# Minibinder design against an McjB C-terminal domain-containing protein

The target is a microcin J25-processing protein McjB C-terminal domain-containing protein from Bacteroidota.

Target sequence: MYSDHDLKNLNRSLRAYERLFFQTRLLTTLIETNLRFTSLKTTEKLLSFFSKIVPPPDYNTTVVILDKYATIFNQMNQLTFLKGRCLSQSLVMRFLLSRKGISSELKIGVSQSKGRFDAHAWLEKEGVLLNDHPSVIANYFVLPEGKLNSVLKFK

Starting binder sequence: DDDDLEQALLNNPGILPSARRRWERMKREGRRRRRRRERAQRKQQKKVMEEFDKNEGTYVEKIRRYIR

The two are predicted to dock like this:
């Protein structure tokens, strides 16, 4: 079955995952707090200041990184007080992916069902939902890029 | 660190091929899902665009409150 070497490698990987989950949770909490007490414009400027230009990785590395962060954000949304904090989670995921050279697209959708308004934000790459489930997204009309930009701008 | 986790995942013979197949499947499903959603939501599209036309600033602020 598993050798002692394999078990040690698994344990090391689990500890690395736990550290990354904790760090990601702290960062998302910071961004959520900044969104509450300042503005989207200030928050995007802060994230932009800490961004870096990195060449895109190869396909296999890209897939692994996407799978890693999709797992982290899914668990954070289910298991922490950040559940349902869709904009802060999406902004942080986009930021972290961008620092790895991976582009992604922020989406915003609206729903006006039975007189009840709702709006939601999530992240996509090449049509793949990165931090949300298809059943949730099916309920929203996705804003076209021009209107999305109007929501994200503060002038 | 973060790079160590990525290398462990890349070097695992069962994880990388499964992850690649999952992402390729999800890309195909995403294209189909987008087409279905666009067809199903034409009525809602009209209503949403009318709200932007009435008072874009007010509607934008409403959206911002819900997505935070």
């Amino acid at each position: 079955m598993y050798s002692d070497h394999d078990l040690k490698n698994l344990n090391r990987s689990l500890r690395a995952y736990e550290r990354l989950f904790f760090q990601t949770r702290l960062l998302t909490t910071l961004i959520e707090t900044n969104l509450r007490f300042t503005s989207l414009k200030t928050t995007e400027k802060l994230l932009s200041f800490f961004s870096k230009i990195v060449p895109p990785p190869d396909y296999n590395t890209t897939v692994v990184i996407l799978d890693k962060y999709a797992t982290i954000f899914n668990q954070m949304n289910q298991l922490t007080f950040l559940k349902g904090r869709c904009l802060s989670q999406s902004l942080v995921m986009r930021f972290l992916l961008s620092r790895k050279g991976i582009s992604s697209e922020l989406k915003i959708g609206v729903s006006q069902s039975k007189g009840r308004f709702d709006a939601h934000a999530w992240l996509e790459k090449e049509g793949v939902l990165l931090n949300d489930h298809p059943s949730v997204i099916a309920n929203y009309f996705v804003l076209p890029e021009g209107k999305l930009n109007s929501v994200l701008k503060f002038k | 660190d973060d790079d160590d986790l990525e290398q462990a995942l890349l070097n695992n013979p069962g994880i990388l091929p499964s992850a690649r197949r999952r992402w390729e499947r999800m890309k195909r499903e995403g294209r189909r899902r987008r087409r279905r959603r666009e067809r199903a939501q034409r009525k809602q599209q009209k209503k949403v665009m009318e709200e932007f036309d009435k008072n874009e600033g007010t509607y934008v602020e409403k959206i911002r409150r819900y997505i935070r």

All structures and effects below are computed predictions, plausible but untested by experiment.

## The binder's first two helices

D2Y/E6Y/W23D ranks far lower than the starting design, which remains the template, the best design so far. Binder D2 and E6 form salt bridges with target K68 and K100, while binder W23 lies against target V63, L66, V128 and L130. None of the replacements keeps a steady contact, and the binder shifts. Losing the charge pairs and putting an acid on a nonpolar patch could both contribute.

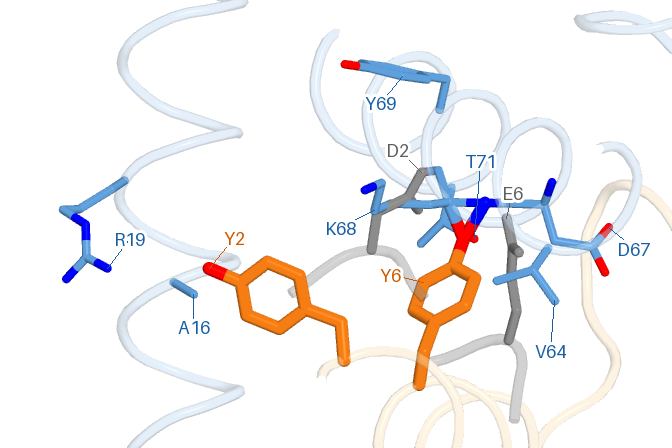
E6Y and D2Y near target V64, D67 and K68, with the old binder overlaid on the new pose, old side chains gray, new ones orange and target residues blue. The close-ups each come from a single predicted structure, whose polar contacts are dashed; only those that persist from model to model count as bonds in the text.

## Helix 3 and contacts along the binder

M26Q/R64L/Y66K is predicted to boost binding and becomes the template. Binder L64 gives up arginine's hydrogen bonds to the backbone of target S150 and V151 but still touches V151 and F154, nonpolar neighbors that plausibly suit leucine. Binder K66 retains the contacts with target F117, D118 and A119, and binder Q26 stays against target V128. No single mutation can be credited.

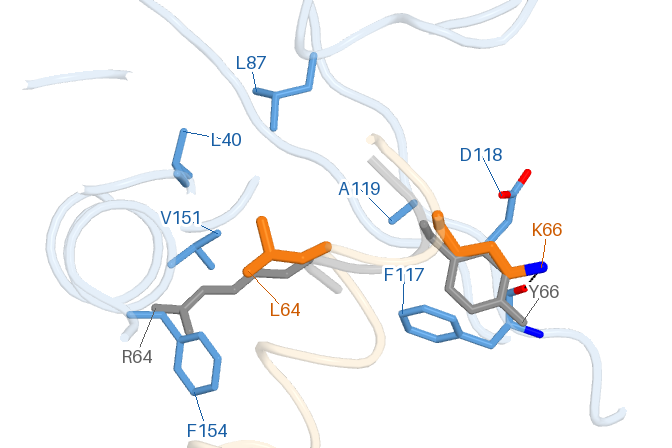
R64L and Y66K with target F117, D118, A119, V151 and F154.

With R37E/V60H/K66R, the modelled interface is about as good as before, so the template stands. Binder E37 only grazes target I137 and A138, where arginine was well seated. Binder H60 adds a hydrogen bond to target S150, and binder R66 a backbone hydrogen bond to target R85. These gains and losses may cancel.

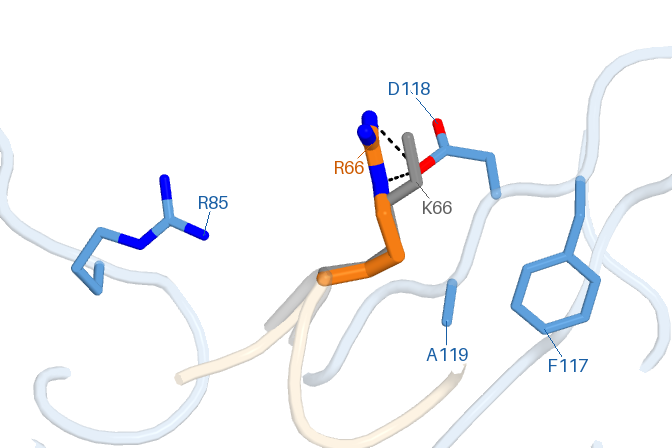
K66R beside target R85, F117, D118 and A119.

R20Y/K47R/L64I scores level with the template and is not kept. Binder Y20 still leans on target Y59 but lacks arginine's hydrogen bond to target N60, while binder R47 gains one to the backbone of target Q112. Binder I64 covers target V151 and F154 as leucine does, suggesting that either aliphatic shape fits.

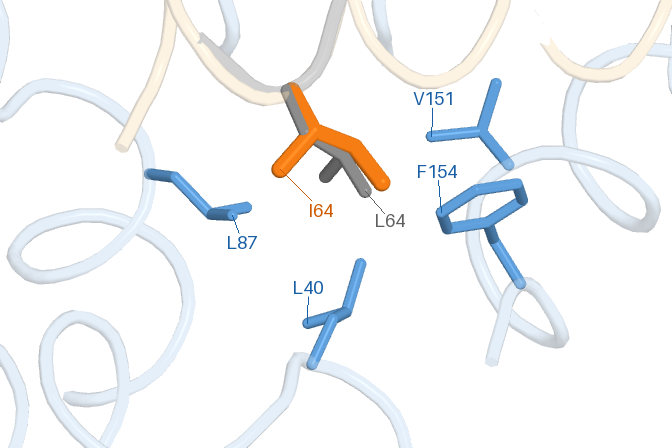
L64I among target L40, L87, V151 and F154.

L10A/R37Y/Y59R scores far below the template, and the model cannot place this candidate reliably. In the template, binder L10 touches target N60 and V64, binder R37 touches target I137, A138 and V142, and binder Y59 rests on target F117. Trimming the leucine or removing the aromatic pairing could be costly, but without a dependable pose the cause stays open.

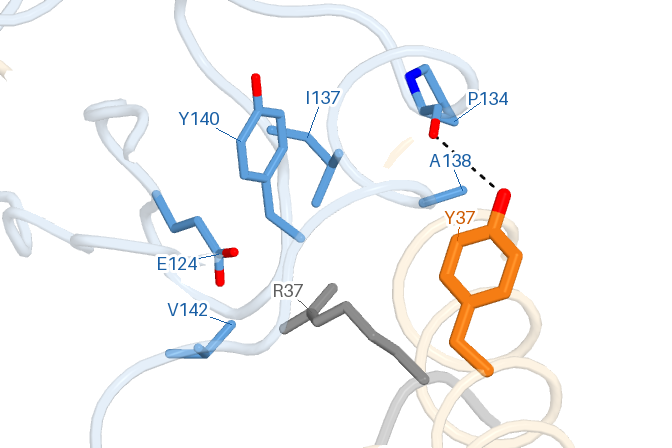
R37Y with target P134, I137, A138 and V142.

L5I/V60S/K66E leaves predicted binding essentially unchanged and is set aside. Binder I5 adds target A16 to its contacts with Y17 and K68, and binder S60 still reaches target V151 and F154. Binder E66 keeps its neighbors despite bringing a like charge near target D118, so charge at this position seems to matter little.

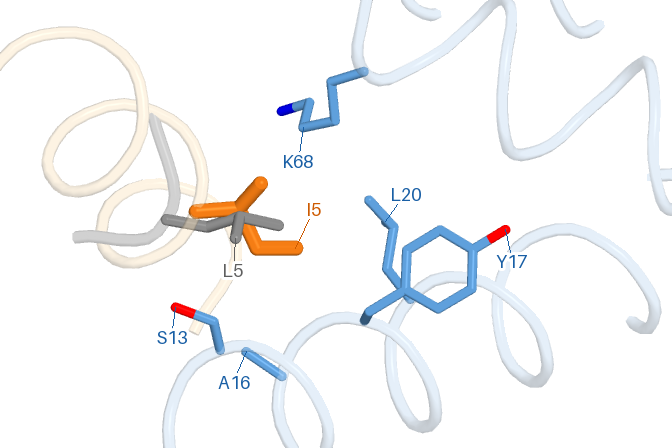
L5I beside target A16, Y17 and K68.

## The ends of helix 2 and the N terminus

The modelled interface deteriorates sharply with A19R/W23R/F52I. The binder moves, and neither new arginine holds a steady contact. Tryptophan's contacts with target Y59, V63, L66, K125 and V128 vanish, and binder I52 keeps target K147 but loses L143. Both candidates with a charge at binder position 23 fare badly, which suggests that this largely nonpolar patch needs an uncharged partner.

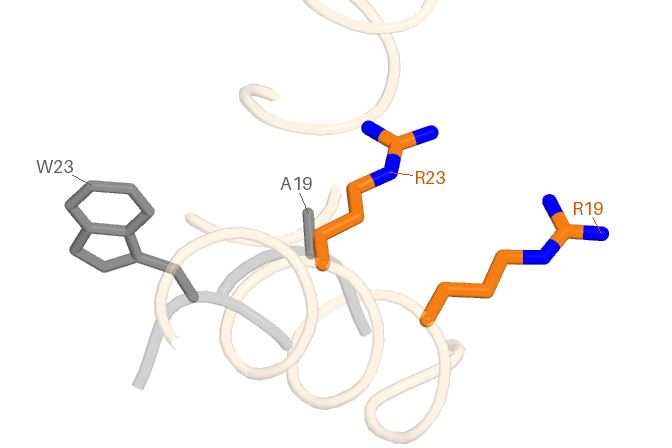
W23R and A19R, with the old binder overlaid on the new pose and no target residue near enough to draw.

D1N/E6Q/F52L ranks alongside the template without replacing it. Binder N1, like the aspartate before it, only brushes the target. Binder Q6 loses the salt bridges to target K68 and K100, but binder D4 takes them up, perhaps compensating. Binder L52 keeps target K147 and loses L143, so that loss alone seems bearable.

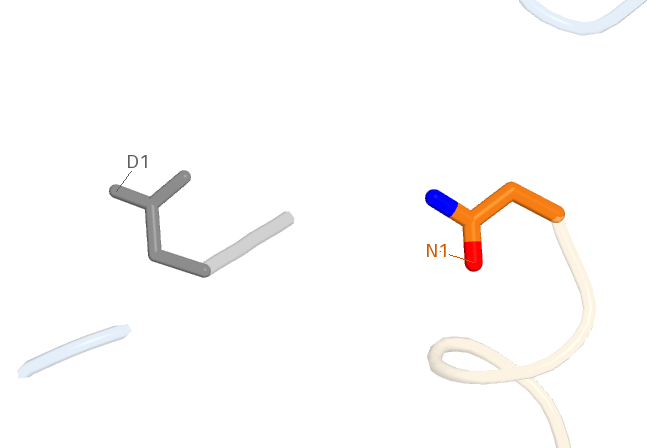
D1N, with the old binder overlaid on the new pose and no target residue near enough to draw.

D1P/K47E/I67V makes no clear difference to predicted binding, and the template is retained. Binder position 1 remains marginal, and binder E47 loosens the contact with target Q112. Binder V67, one carbon shorter than isoleucine, no longer reaches target I108. It keeps target C86, L87, A119, H120 and A121 and the backbone hydrogen bond with L87, apparently enough to hold this site.

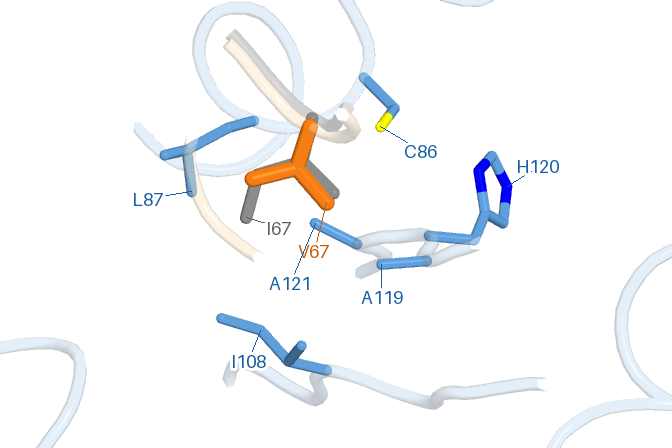
I67V among target C86, L87, I108, A119, H120 and A121.

L5M/Q26G/F52L also scores about even and is dropped. Binder M5 reaches target A16 as well as Y17 and K68. Binder G26, having no side chain, scarcely meets target V128, and binder L52 again touches only target K147. Neither the glutamine nor the phenylalanine ring appears essential here.

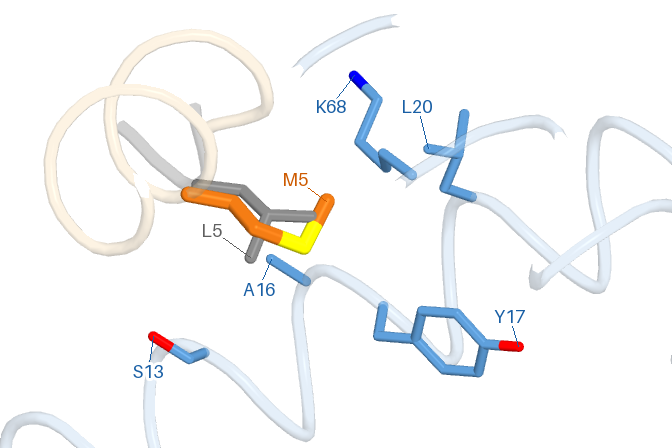
L5M beside target A16, Y17 and K68.

## Helix 2 and its junction with helix 3

Q45H/E56L/K62F is predicted to impair binding. Binder H45 touches target P144 in place of F141, and binder L56 cannot make glutamate's hydrogen bond to target S150. Binder F62 meets target F117 just as lysine does. Nearby, binder Q41 and Q44 lose hydrogen bonds to the backbone of target A138 and Q112, so disturbed polar contacts may account for the decline.

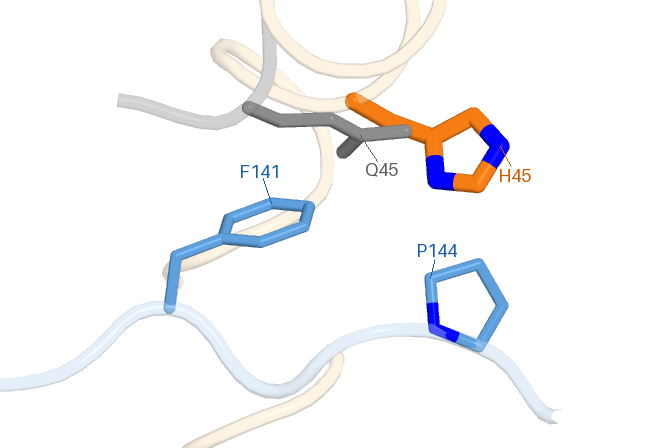
Q45H with target F141 and P144.

E24P/G57H/K66R ranks lower than the template, although binder H57 settles against target F154 and binder R66 forms a salt bridge with target D118. Binder P24 loses glutamate's hydrogen bond to target Y59, and binder R20 lets go of target Y59 and N60. Proline, which tends to distort helices, is the likeliest cause, since K66R also appears in an earlier neutral candidate.

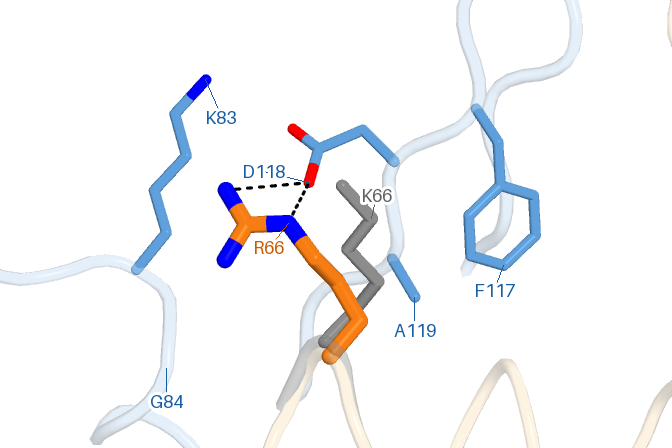
K66R beside target F117, D118 and A119.

The modelled interface improves with R37Q/Q45A/R68Q, which becomes the template. Binder Q37 hydrogen-bonds to the backbone of target I137 and Y140, where arginine only rests against the surface. Binder A45 still touches target F141, and binder M49 now joins it. Binder Q68 remains peripheral but removes a positive charge near target R85. The amide's fit to exposed backbone is an attractive explanation, though it is not tested alone.

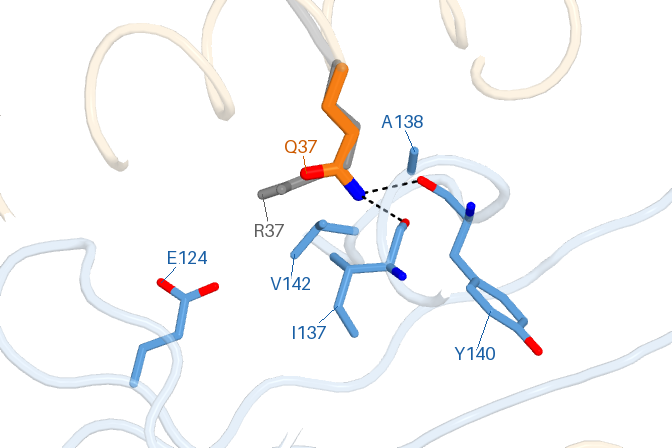
R37Q with target I137, A138, Y140 and V142.

F52E/D53E/I67V is predicted to diminish binding greatly. Binder F52 covers target L143, K147, S150 and V151 in the template, whereas glutamate keeps only K147, adding a salt bridge. Binder E53 loses aspartate's salt bridge to that lysine, and binder V67 loses target C86 and I108. Because I67V is tolerated in an earlier template, suspicion falls mainly on positions 52 and 53.

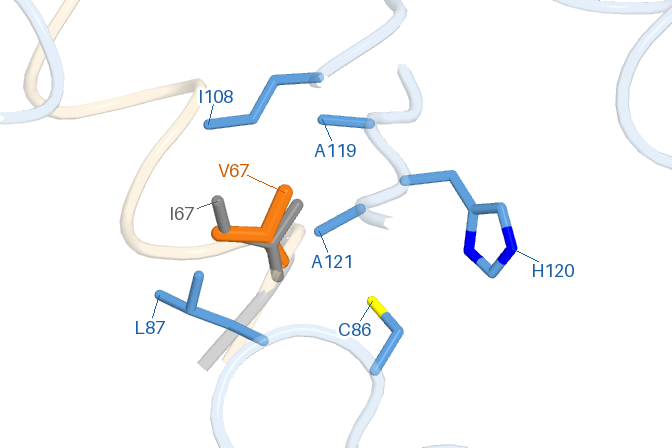
I67V among target C86, L87, I108, A119, H120 and A121.

## Helix 1 and the target's nonpolar patches

L5I/A8F/E38Q ranks about the same as the template and is not adopted. Binder I5 trades target Y17 and K68 for I65, while binder F8 and Q38 find no steady partner. Binder D2 also loses its salt bridge to target K68, suggesting that helix 1 can rearrange somewhat at little cost.

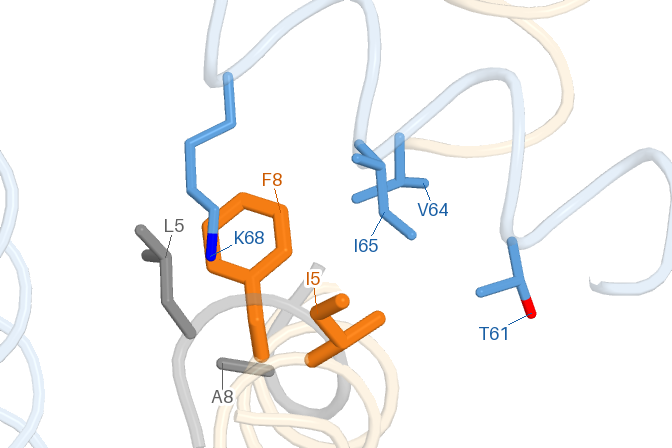
L5I and A8F near target T61, V64, I65 and K68, with the old binder overlaid on the new pose.

A19I/W23Y/Q44M scores above the template and replaces it. Binder I19 reaches target V63 and D67, where alanine hardly makes contact. Binder Y23 keeps a ring against target Y59, V63, L66 and V128 and adds a hydrogen bond to target E126. Binder M44 exchanges glutamine's hydrogen bonds for broader contact with target S111, Q112, Y140 and F141. Fuller nonpolar coverage probably helps, but each mutation's share is unknown.

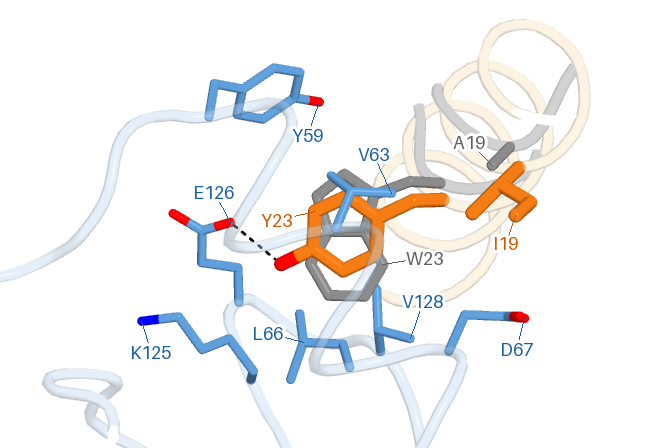
W23Y and A19I with target Y59, V63, L66, D67, E126 and V128.

D2W/V48Y/I67D ranks much lower. Binder W2 loses the salt bridge to target K100, while binder Y48 keeps target V110 and F141 and adds S111. Binder D67 leaves the site around target L87, I108 and A121, forfeiting the backbone hydrogen bond and merely brushing target R85. The cost of burying a carboxylate there probably explains its departure.

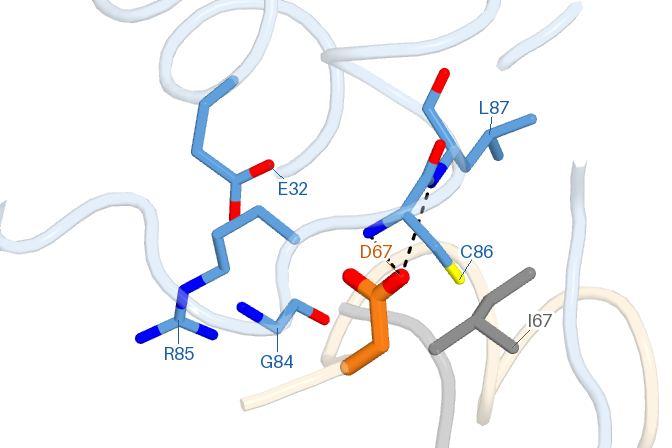
I67D near target R85, C86 and L87, with the old binder overlaid on the new pose.

Q37E/E51D/I63L is predicted to impair binding severely, despite its modest chemical changes. Binder E37 lacks the amide that can donate hydrogen bonds to the backbone of target I137 and Y140. The shorter binder D51 loses its hydrogen bond to target Q112, and binder L63 keeps target V110 and A119 but swaps V151 for F117. Glutamate at 37 is tolerated earlier, though there it replaces an arginine that lacks these bonds.

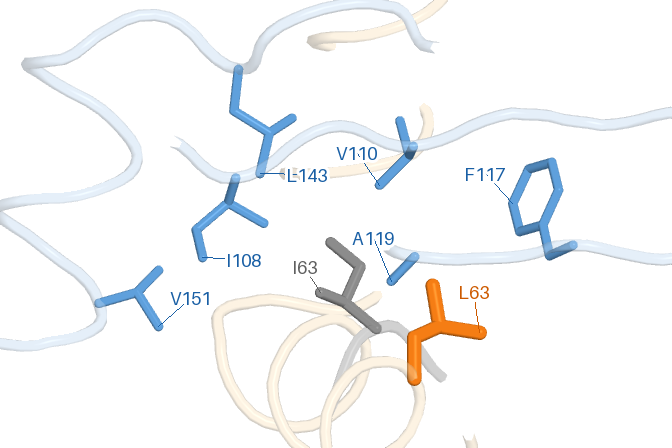
I63L among target V110, F117, A119 and V151.

## The interface as a whole

The best design combines M26Q/R64L/Y66K, R37Q/Q45A/R68Q and A19I/W23Y/Q44M. It ranks far higher than the starting design, and its interface is predicted with confidence.

Final binder sequence: DDDDLEQALLNNPGILPSIRRRYERQKREGRRRRRRQERAQRKMAKKVMEEFDKNEGTYVEKILRKIQ

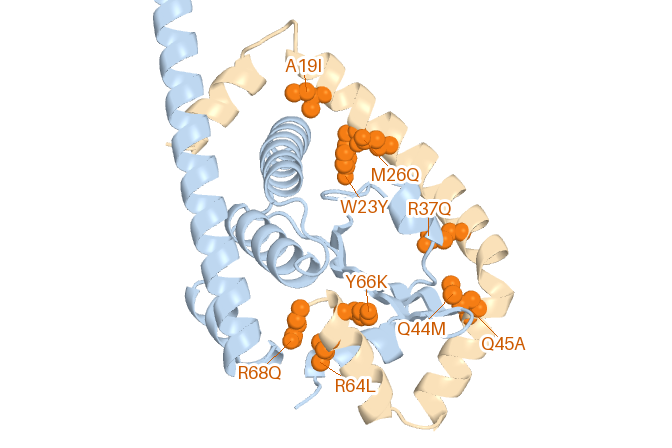
The final complex, with the target pale blue, the binder pale orange and side chains that differ from the start as orange spheres.

The predictions favor nonpolar side chains at several sites, although every mutation is judged in combination with others. Binder position 23 suits an aromatic ring against target V63, L66 and V128, with isoleucine nearby at 19. Position 52 takes phenylalanine or leucine near target K147. Position 67 takes isoleucine, or possibly valine, beside target L87 and A121. Methionine at binder 44 covers target Y140 and F141, isoleucine at 63 meets target V110 and V151, and leucine or isoleucine at 64 meets target F154.

The favored polar contacts are binder Q37 with the backbone of target I137 and Y140, binder E51 with target Q112, and acids in helix 1 facing target K68 and K100. Binder positions 1, 5, 26, 47, 60 and 66 appear permissive. The predictions argue against charges at binder 23, acids at 52 or 67, aromatic rings in place of D2, proline within helix 2, and mutations that shed several hydrogen bonds at once.